Substitutions in a nanobody directed at a Wohlfahrtiimonas helix-turn-helix protein

The target was a helix-turn-helix domain-containing protein from Wohlfahrtiimonas, with the sequence: MTKKSLTNKLVYMLDILSHTSLNKLEAPRYGDTCINSTKSELEAKGCKFDHVDEMIPNRFGSESKFRRYYLIFIPEHLQKELDEYRKEKSAQPSKVKAPHSGTK

The starting nanobody, numbered sequentially and not by an antibody scheme, was: QVQLQESGGGLVQAGGSLRLSCAASGIISEIIFRAWYRQTPGKQRERIAIITKKGETYYVDSVKGRFTISRDDAKNTMYLQMNSLIPEDTAVYYCNLAVLEGGTIEDFWGRGTQVTVSS

Predicted structure:
Amino acid sequence: MTKKSLTNKLVYMLDILSHTSLNKLEAPRYGDTCINSTKSELEAKGCKFDHVDEMIPNRFGSESKFRRYYLIFIPEHLQKELDEYRKEKSAQPSKVKAPHSGTK
Amino acid sequence: QVQLQESGGGLVQAGGSLRLSCAASGIISEIIFRAWYRQTPGKQRERIAIITKKGETYYVDSVKGRFTISRDDAKNTMYLQMNSLIPEDTAVYYCNLAVLEGGTIEDFWGRGTQVTVSS
């Protein structure tokens, strides 16, 4: 048995962030109501992020500033946990109910 | 309509070197980062090297010290210098460009170039 350093929520968000950058407007689409906290927790565990500030038009004719985070580095111990998560995820049908399924 | 074209792949003996190039055209927006990925059959595409807009580089452990990502902004070209190649490096290599477009990061991919390392 290996000790896990990531909660189910953190490994789910790490998977998303490994392929997608997010700002605070977008993160709730994935069930994450505080992307800054998620980023900080992953950084504390050794991930590295960069950011860009986006100016997004609002309904009042001006622009609001939002910080977009993108993941640039995953340390090896977290990559192993992510790999295990991905194996378990791909063993479960998560899309259209195609009855193809292998067990591995 | 960013377009990416890889070149420099091929067959090489273990211990050898290759330099991959990726020429980009049609860039009209801010580039956020550049990356190289590789993929072996039946596996997910793996990001192995990234260079940020500030010029900071990061590598996965399996290539660190052997591979170097770089760029030439004047030619809109990125490179992957691959040294001390081993058979495990055999894969299709893809260049990746992440562009900030309309407030959203968009990924663009090359068609891929095969690298084969013989023992």
């Amino acid at each position: 048995m290996t000790k896990k350093s990531l909660t189910n929520k953190l490994v789910y968000m790490l998977d998303i962030l490994s392929h997608t950058s997010l700002n605070k407007l977008e993160a709730p689409r994935y069930g994450d109501t505080c992307i800054n906290s998620t980023k900080s927790e992953l950084e504390a565990k050794g991930c590295k992020f960069d950011h860009v500030d986006e100016m997004i038009p609002n309904r009042f004719g001006s622009e609001s500033k939002f910080r977009r985070y993108y993941l640039i580095f995953i340390p090896e111990h977290l990559q192993k946990e992510l790999d295990e998560y991905r194996k378990e995820k791909s063993a479960q049908p998560s899309k259209v109910k195609a009855p193809h399924s292998g067990t591995k | 309509q960013v377009q990416l074209q890889e070149s420099g792949g091929g067959l090489v003996q273990a211990g050898g070197s290759l330099r991959l190039s990726c020429a980009a055209s049609g860039i009209i927006s801010e580039i956020i980062f550049r990356a190289w990925y590789r993929q072996t059959p039946g596996k997910q595409r793996e990001r192995i090297a990234i260079i940020t807009k500030k010029g900071e580089t990061y590598y996965v452990d399996s290539v660190k010290g052997r591979f170097t990502i770089s760029r030439d902004d004047a030619k809109n070209t990125m490179y992957l210098q691959m040294n001390s190649l081993i058979p495990e490096d055999t894969a299709v290599y893809y260049c990746n460009l992440a562009v900030l477009e309309g407030g959203t990061i968009e990924d663009f991919w090359g068609r891929g170039t095969q690298v084969t390392v013989s023992s």

All structures, and all judgments of whether a change strengthened, weakened or preserved binding, were computed rather than measured.

The first mutant carried Tyr58→Ser in the binder's CDR2. The starting design could not be placed reliably on the target, so the tyrosine's partners were unknown. Predicted binding dropped. The mutant's placement was also uncertain, leaving no contacts to explain the loss.

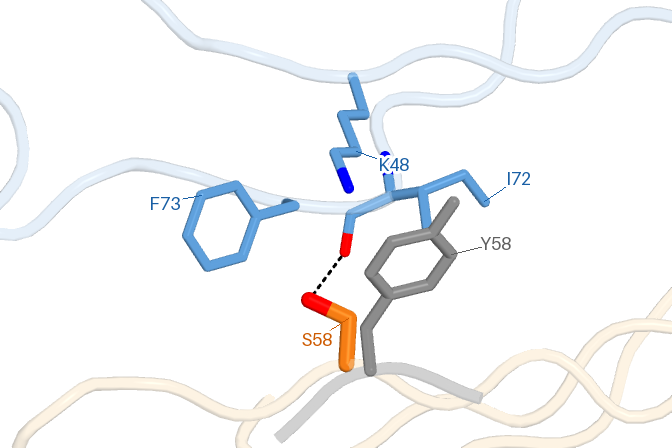
Binder Tyr58→Ser, with the old side chain in gray, the new one in orange, and target Lys48, Ile72 and Phe73 in blue. The close-ups each come from a single predicted structure, whose polar contacts are dashed; the description keeps to bonds found in a majority of the models.

Tyr58→Ala reduced the same side chain to a methyl group. Relative to the starting design, it made the modelled interaction weaker. No dependable complex emerged, but the results with serine and alanine suggested that something about the larger tyrosine was useful.

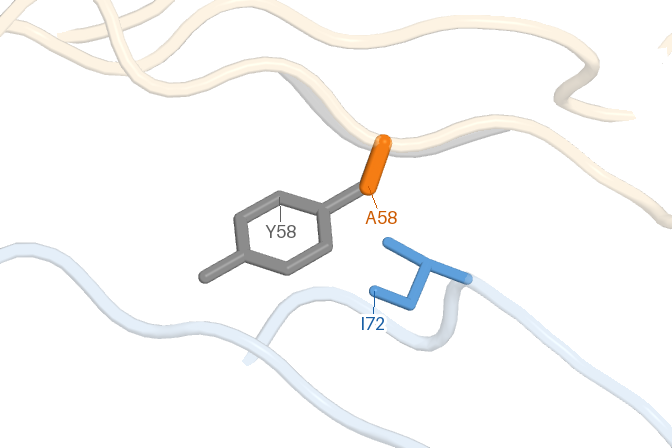
Binder Tyr58→Ala with target Ile72, the old binder superposed on the new pose.

The next mutant combined Tyr58→Met with Leu100→Tyr in CDR3, where contacts were likewise unknown. Introducing the pair lowered the predicted affinity. The binding mode remained unresolved, and neither substitution could be blamed individually.

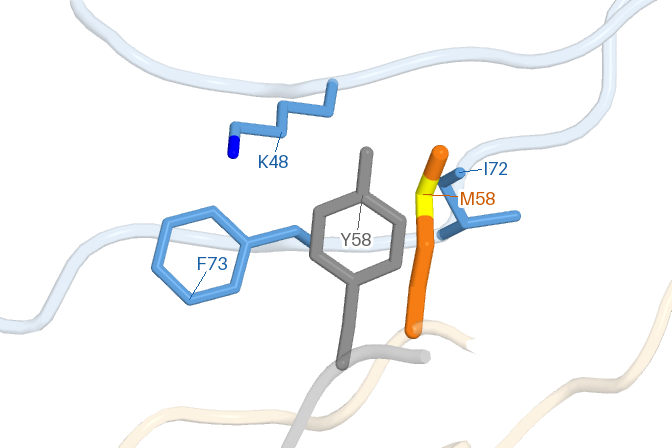
Binder Tyr58→Met with target Lys48, Ile72 and Phe73.

Phe33→Tyr, Tyr58→Lys and Leu100→Ile altered one residue in each CDR, none with established partners. Computed binding fell. Without a trustworthy structure, the added hydroxyl, new positive charge and shifted branching could not be interpreted, and the starting design was retained.

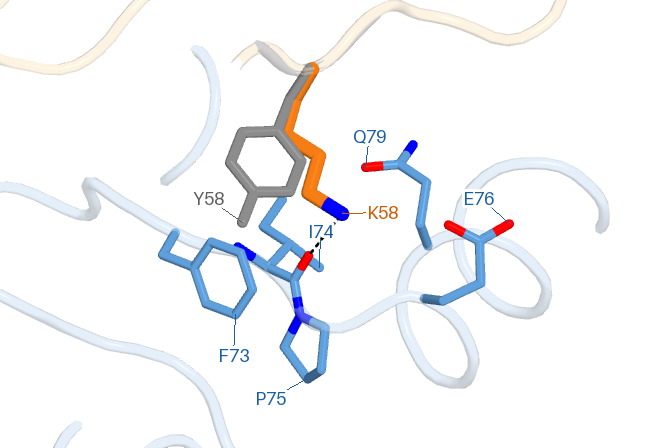
Binder Tyr58→Lys with target Phe73, Ile74, Pro75, Glu76 and Gln79, the old binder superposed on the new pose.

Ile105→Val removed one carbon from a CDR3 residue whose contacts were undefined. The predicted interaction became stronger, and this mutant became the best design so far. The complex was now well defined: Val105 lay against target Val52, Glu54 and Arg68, and its backbone formed a hydrogen bond to Glu54. The shorter side chain may have let CDR3 approach this target strand while keeping the β-branching that favors an extended backbone.

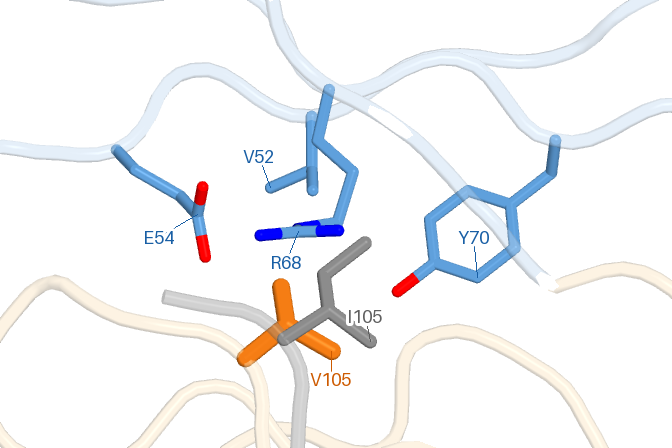
Binder Ile105→Val with target Val52, Glu54, Arg68 and Tyr70, the old binder superposed on the new pose.

On this background, Tyr58→Ile replaced a ring that rested against target Lys48, Ile72 and Phe73. The substitution lowered the expected affinity, and the binder could no longer be positioned with confidence. Hydrophobicity alone seemed insufficient, perhaps because a compact, branched side chain could not span the same surface.

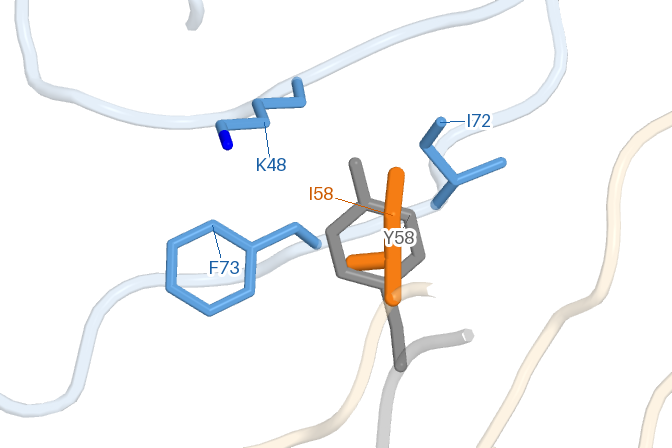
Binder Tyr58→Ile with target Lys48, Ile72 and Phe73.

Gly103→Ile added a side chain where the CDR3 backbone was hydrogen-bonded to the backbone of target Met55. Predicted binding dropped sharply, and no reliable arrangement remained. Glycine permits close approach and unusual backbone angles, either of which this pairing may have required.

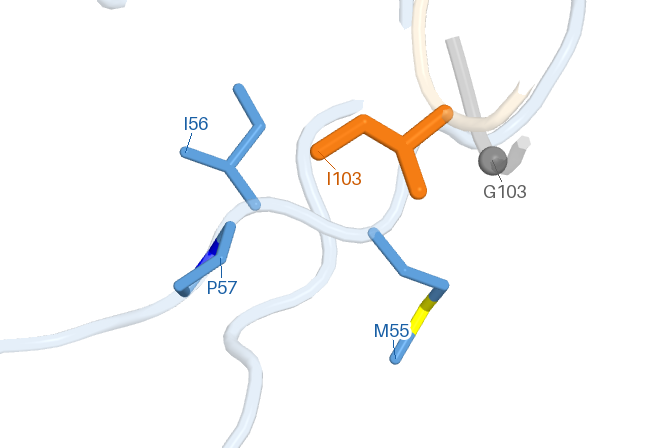
Binder Gly103→Ile with target Met55, Ile56 and Pro57.

Phe33→Leu exchanged a CDR1 ring that contacted target Tyr70 for an aliphatic group. Relative to the best design so far, it made the modelled interaction stronger, and it was carried forward. Leu33 still met Tyr70, and binder Ala98 now reached it too, suggesting that the smaller residue allowed the neighboring loops to settle around the target ring.

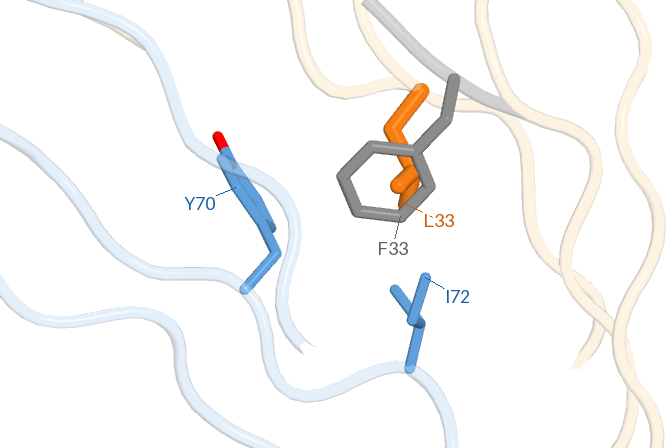
Binder Phe33→Leu with target Tyr70 and Ile72.

Next to it, Ile32→Leu moved the branch point of a side chain touching target Val52 and Tyr70. Introducing it lowered the predicted affinity. Leucine kept both partners, and binder Thr52 gained a contact with target Ile72, so the contacts did not account for the decline.

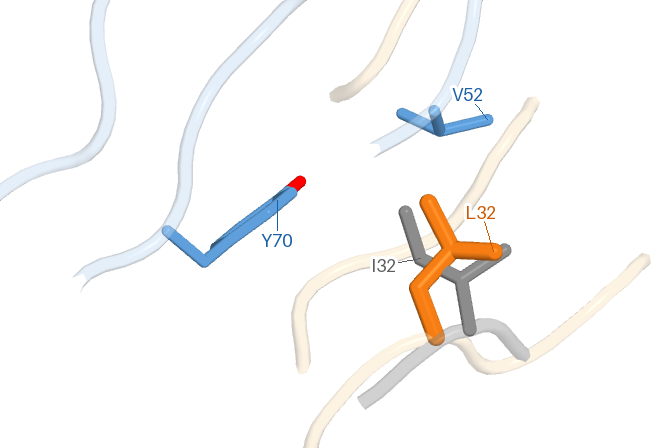
Binder Ile32→Leu with target Val52 and Tyr70.

Tyr58→Asp put a short acid in place of the ring, which at this stage touched target Ile72 and Phe73. Computed binding stayed about level, and tyrosine was retained. Asp58 contacted Phe73 and formed a hydrogen bond to the backbone of target Ile74. Binder Arg47 also bonded to the backbone of target Ser18, and binder Thr52 reached Ile72, while binder Asp61 came near the similarly charged target Asp83. The new bonds may have offset the lost ring and this repulsion.

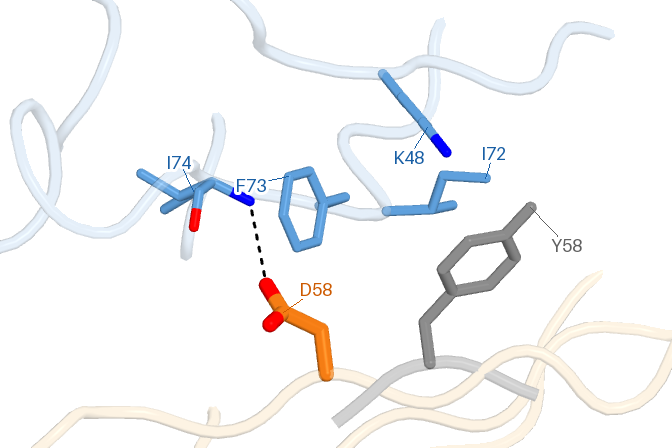
Binder Tyr58→Asp with target Lys48, Ile72, Phe73 and Ile74.

Thr104→Gly removed the side chain of a CDR3 residue that only grazed target Glu54, Met55 and Ile56. The predicted interaction was weaker than that of the best design so far. Glycine brushed only Glu54 and Met55. With so little contact lost, added flexibility beside binder Gly103 was a plausible cause.

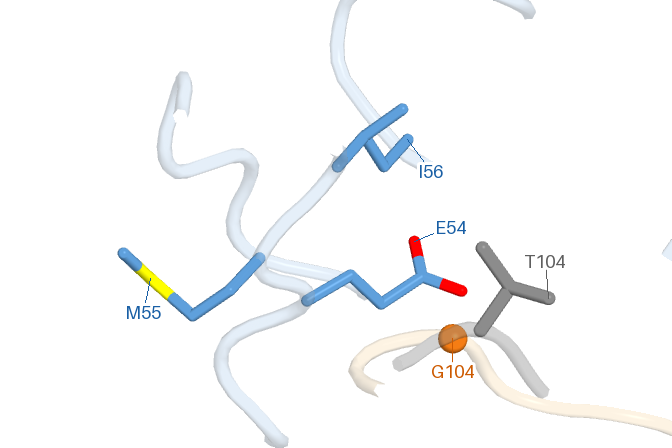
Binder Thr104→Gly with target Glu54, Met55 and Ile56.

Val105→Leu enlarged a residue that sat against target Glu54 and Arg68 and bonded to Glu54 through its backbone. It greatly lowered the expected affinity and left the complex ill defined. Since isoleucine had also fared worse than valine, the site appeared to have little room for an extra carbon.

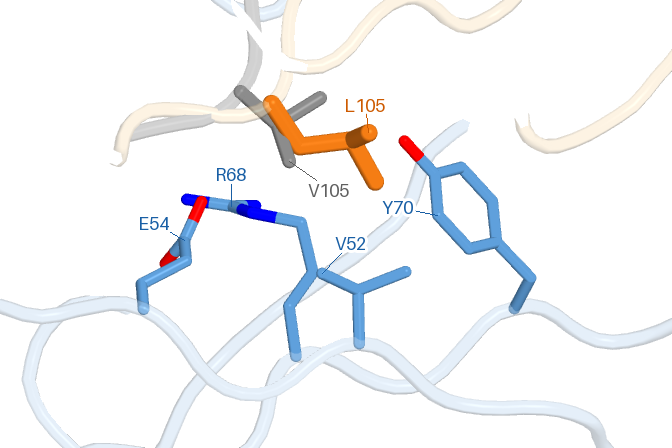
Binder Val105→Leu with target Val52, Glu54, Arg68 and Tyr70.

Ala98→Leu and Glu106→Gly were introduced together in CDR3, where the alanine touched target Tyr70 and the glutamate had no persistent partner. Predicted binding rose, and both were carried forward. Leu98 lay against Tyr70, Gly106 remained unengaged, and framework Gln44 gained a hydrogen bond to target Lys89. Fuller burial of the target ring, loss of a negative charge or greater loop freedom could each have contributed.

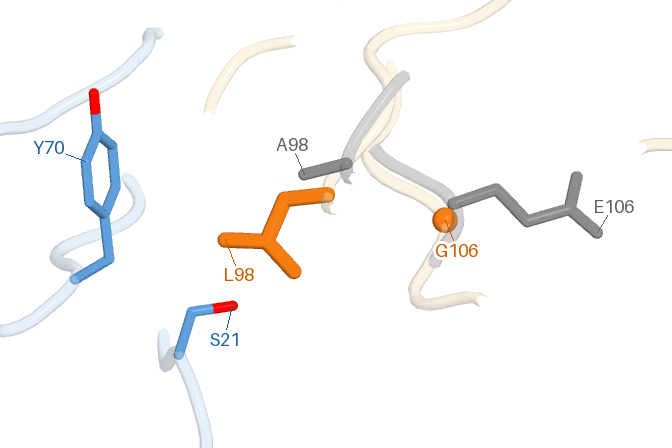
Binder Ala98→Leu and Glu106→Gly with target Ser21 and Tyr70.

Another mutant combined Ile50→Phe, Thr52→Trp and Gly103→Leu. The two CDR2 residues had contacted target Ile72, and the glycine had paired with the backbone of target Met55. The modelled interaction became much weaker, and the binder shifted. Phe50 now met target Val52 and Tyr70, while Trp52 lay against target His19, Thr20 and Tyr70 and bonded to the Leu71 backbone. Leu103 merely skimmed target Phe73 and Glu76. Binder Ile32, Leu33 and Arg47 lost their respective links to target Val52, Tyr70 and Leu71. The combined bulk probably prevented the earlier fit, and the new contacts did not appear to compensate.

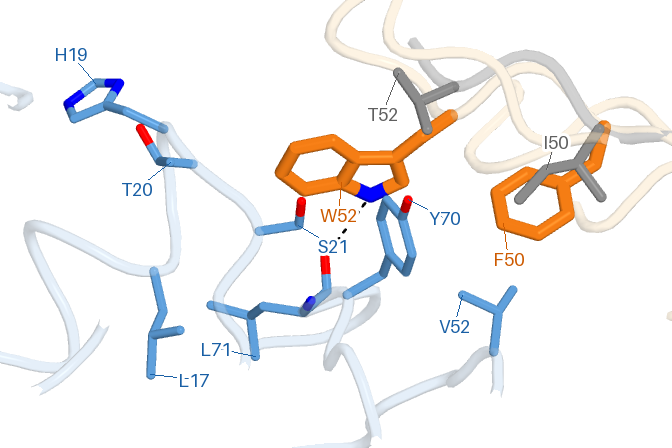
Binder Thr52→Trp and Ile50→Phe with target His19, Thr20, Val52, Tyr70 and Leu71, the old binder superposed on the new pose.

Ile32→Met placed an unbranched chain where isoleucine touched target Val52 and Tyr70. It lowered the computed affinity. Both contacts persisted and offered no explanation, although ordering the more flexible methionine may have carried a cost.

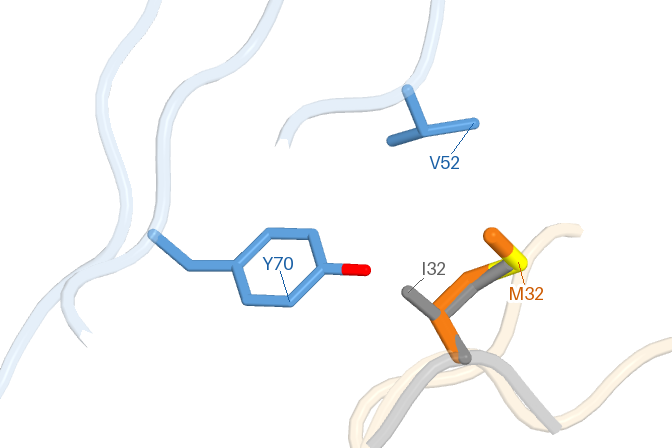
Binder Ile32→Met with target Val52 and Tyr70.

Ile32→Arg, Thr104→Ser and Val105→Ala were then combined. The isoleucine had contacted target Val52 and Tyr70, the threonine had lightly touched target residues 54 to 56, and the valine had engaged target Glu54 and Arg68. Predicted binding fell steeply, with no credible placement remaining. A charge at a hydrophobic contact and reduced packing at binder position 105 were plausible causes, but neither was isolated.

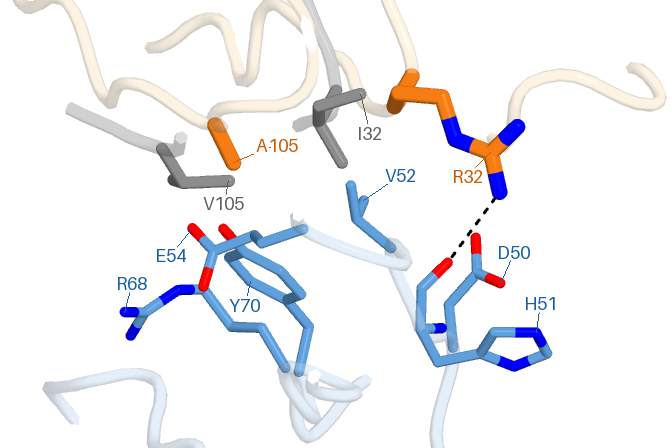
Binder Val105→Ala and Ile32→Arg with target Asp50, His51, Val52, Glu54, Arg68 and Tyr70.

Ile32→Leu recurred at the contact with target Val52 and Tyr70, now in a binder containing Leu98 and Gly106. It left the predicted affinity about the same and was not adopted. Leucine again kept both partners. The difference from its earlier result suggested that its effect depended on the surrounding sequence.

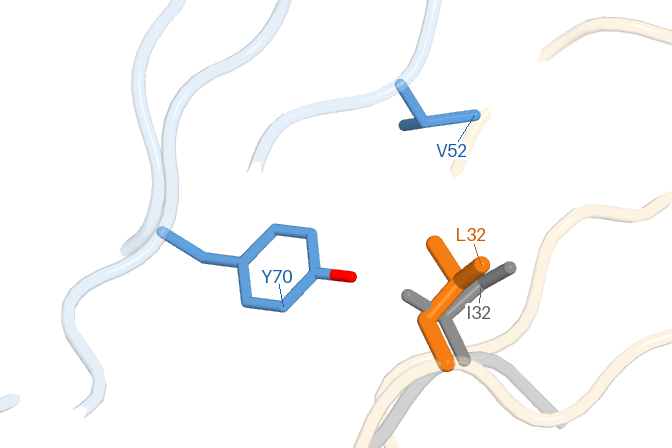
Binder Ile32→Leu beside target Val52 and Tyr70.

Ile32→Leu was also combined with Leu33→Tyr and Thr104→Arg. Beforehand, both CDR1 residues touched target Tyr70, Ile32 also met target Val52, and the threonine grazed target Glu54, Met55 and Ile56. Relative to the best design so far, the predicted interaction was stronger, and all three substitutions were kept. Leu32 and Tyr33 preserved the CDR1 contacts, while Arg104 formed a salt bridge with Glu54 and lay against Ile56. Elsewhere, binder Tyr37 bonded to the backbone of target Ser18, the backbone of binder Arg45 bonded to target His19, and binder Tyr58 regained target Lys48. Arginine's charged tip and long stem seemed suited to neighboring acidic and hydrophobic residues, although its share of the gain was not isolated.

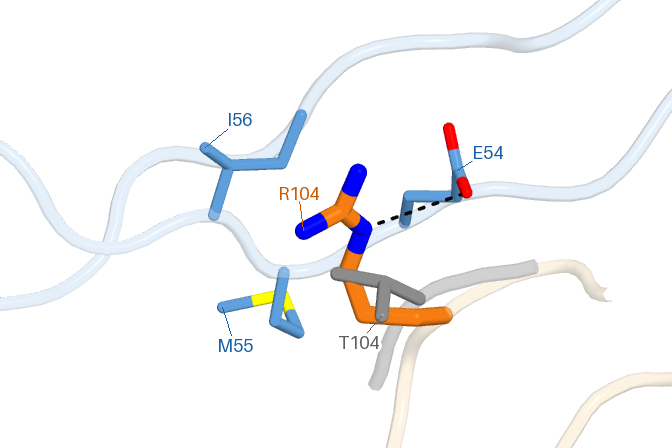
Binder Thr104→Arg with target Glu54, Met55 and Ile56.

This last mutant was the best design overall, with a confidently modelled interface and far better predicted binding than the start. It carried Ile32→Leu, Phe33→Tyr, Ala98→Leu, Thr104→Arg, Ile105→Val and Glu106→Gly, giving the sequence: QVQLQESGGGLVQAGGSLRLSCAASGIISEILYRAWYRQTPGKQRERIAIITKKGETYYVDSVKGRFTISRDDAKNTMYLQMNSLIPEDTAVYYCNLLVLEGGRVGDFWGRGTQVTVSS

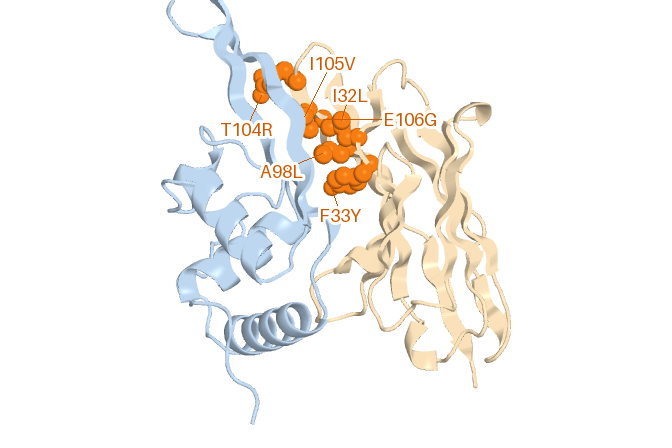
The final complex, with the target in pale blue, the binder in pale orange and side chains that differ from the start as orange spheres.

Taken together, the predictions favored a binder whose CDR3 ran closely along the target strand from Val52 to Ile56 and was held there by backbone hydrogen bonds. This meant glycine at binder position 103 and valine at 105, where both larger side chains tested did worse. Between them, the best design used arginine to reach target Glu54 and Ile56, whereas glycine was disfavored. Around target Val52 and Tyr70, the favored surface was largely hydrophobic, with leucines at binder positions 32, 98 and 100 and leucine or tyrosine at 33. Isoleucine served at least as well as leucine at 32, and methionine less well.

At target Ile72 and Phe73, the predictions favored keeping binder Ile50, Thr52 and Tyr58, with aspartate the only tested replacement to match that tyrosine. Framework Tyr37, Gln44, Arg45 and Arg47 supplied further hydrogen bonds, though they were never varied. The changes to avoid were those that accompanied the largest predicted losses: a bulky side chain at 103, alone or with large aromatics at 50 and 52, leucine at 105, and arginine at 32 combined with smaller residues at 104 and 105.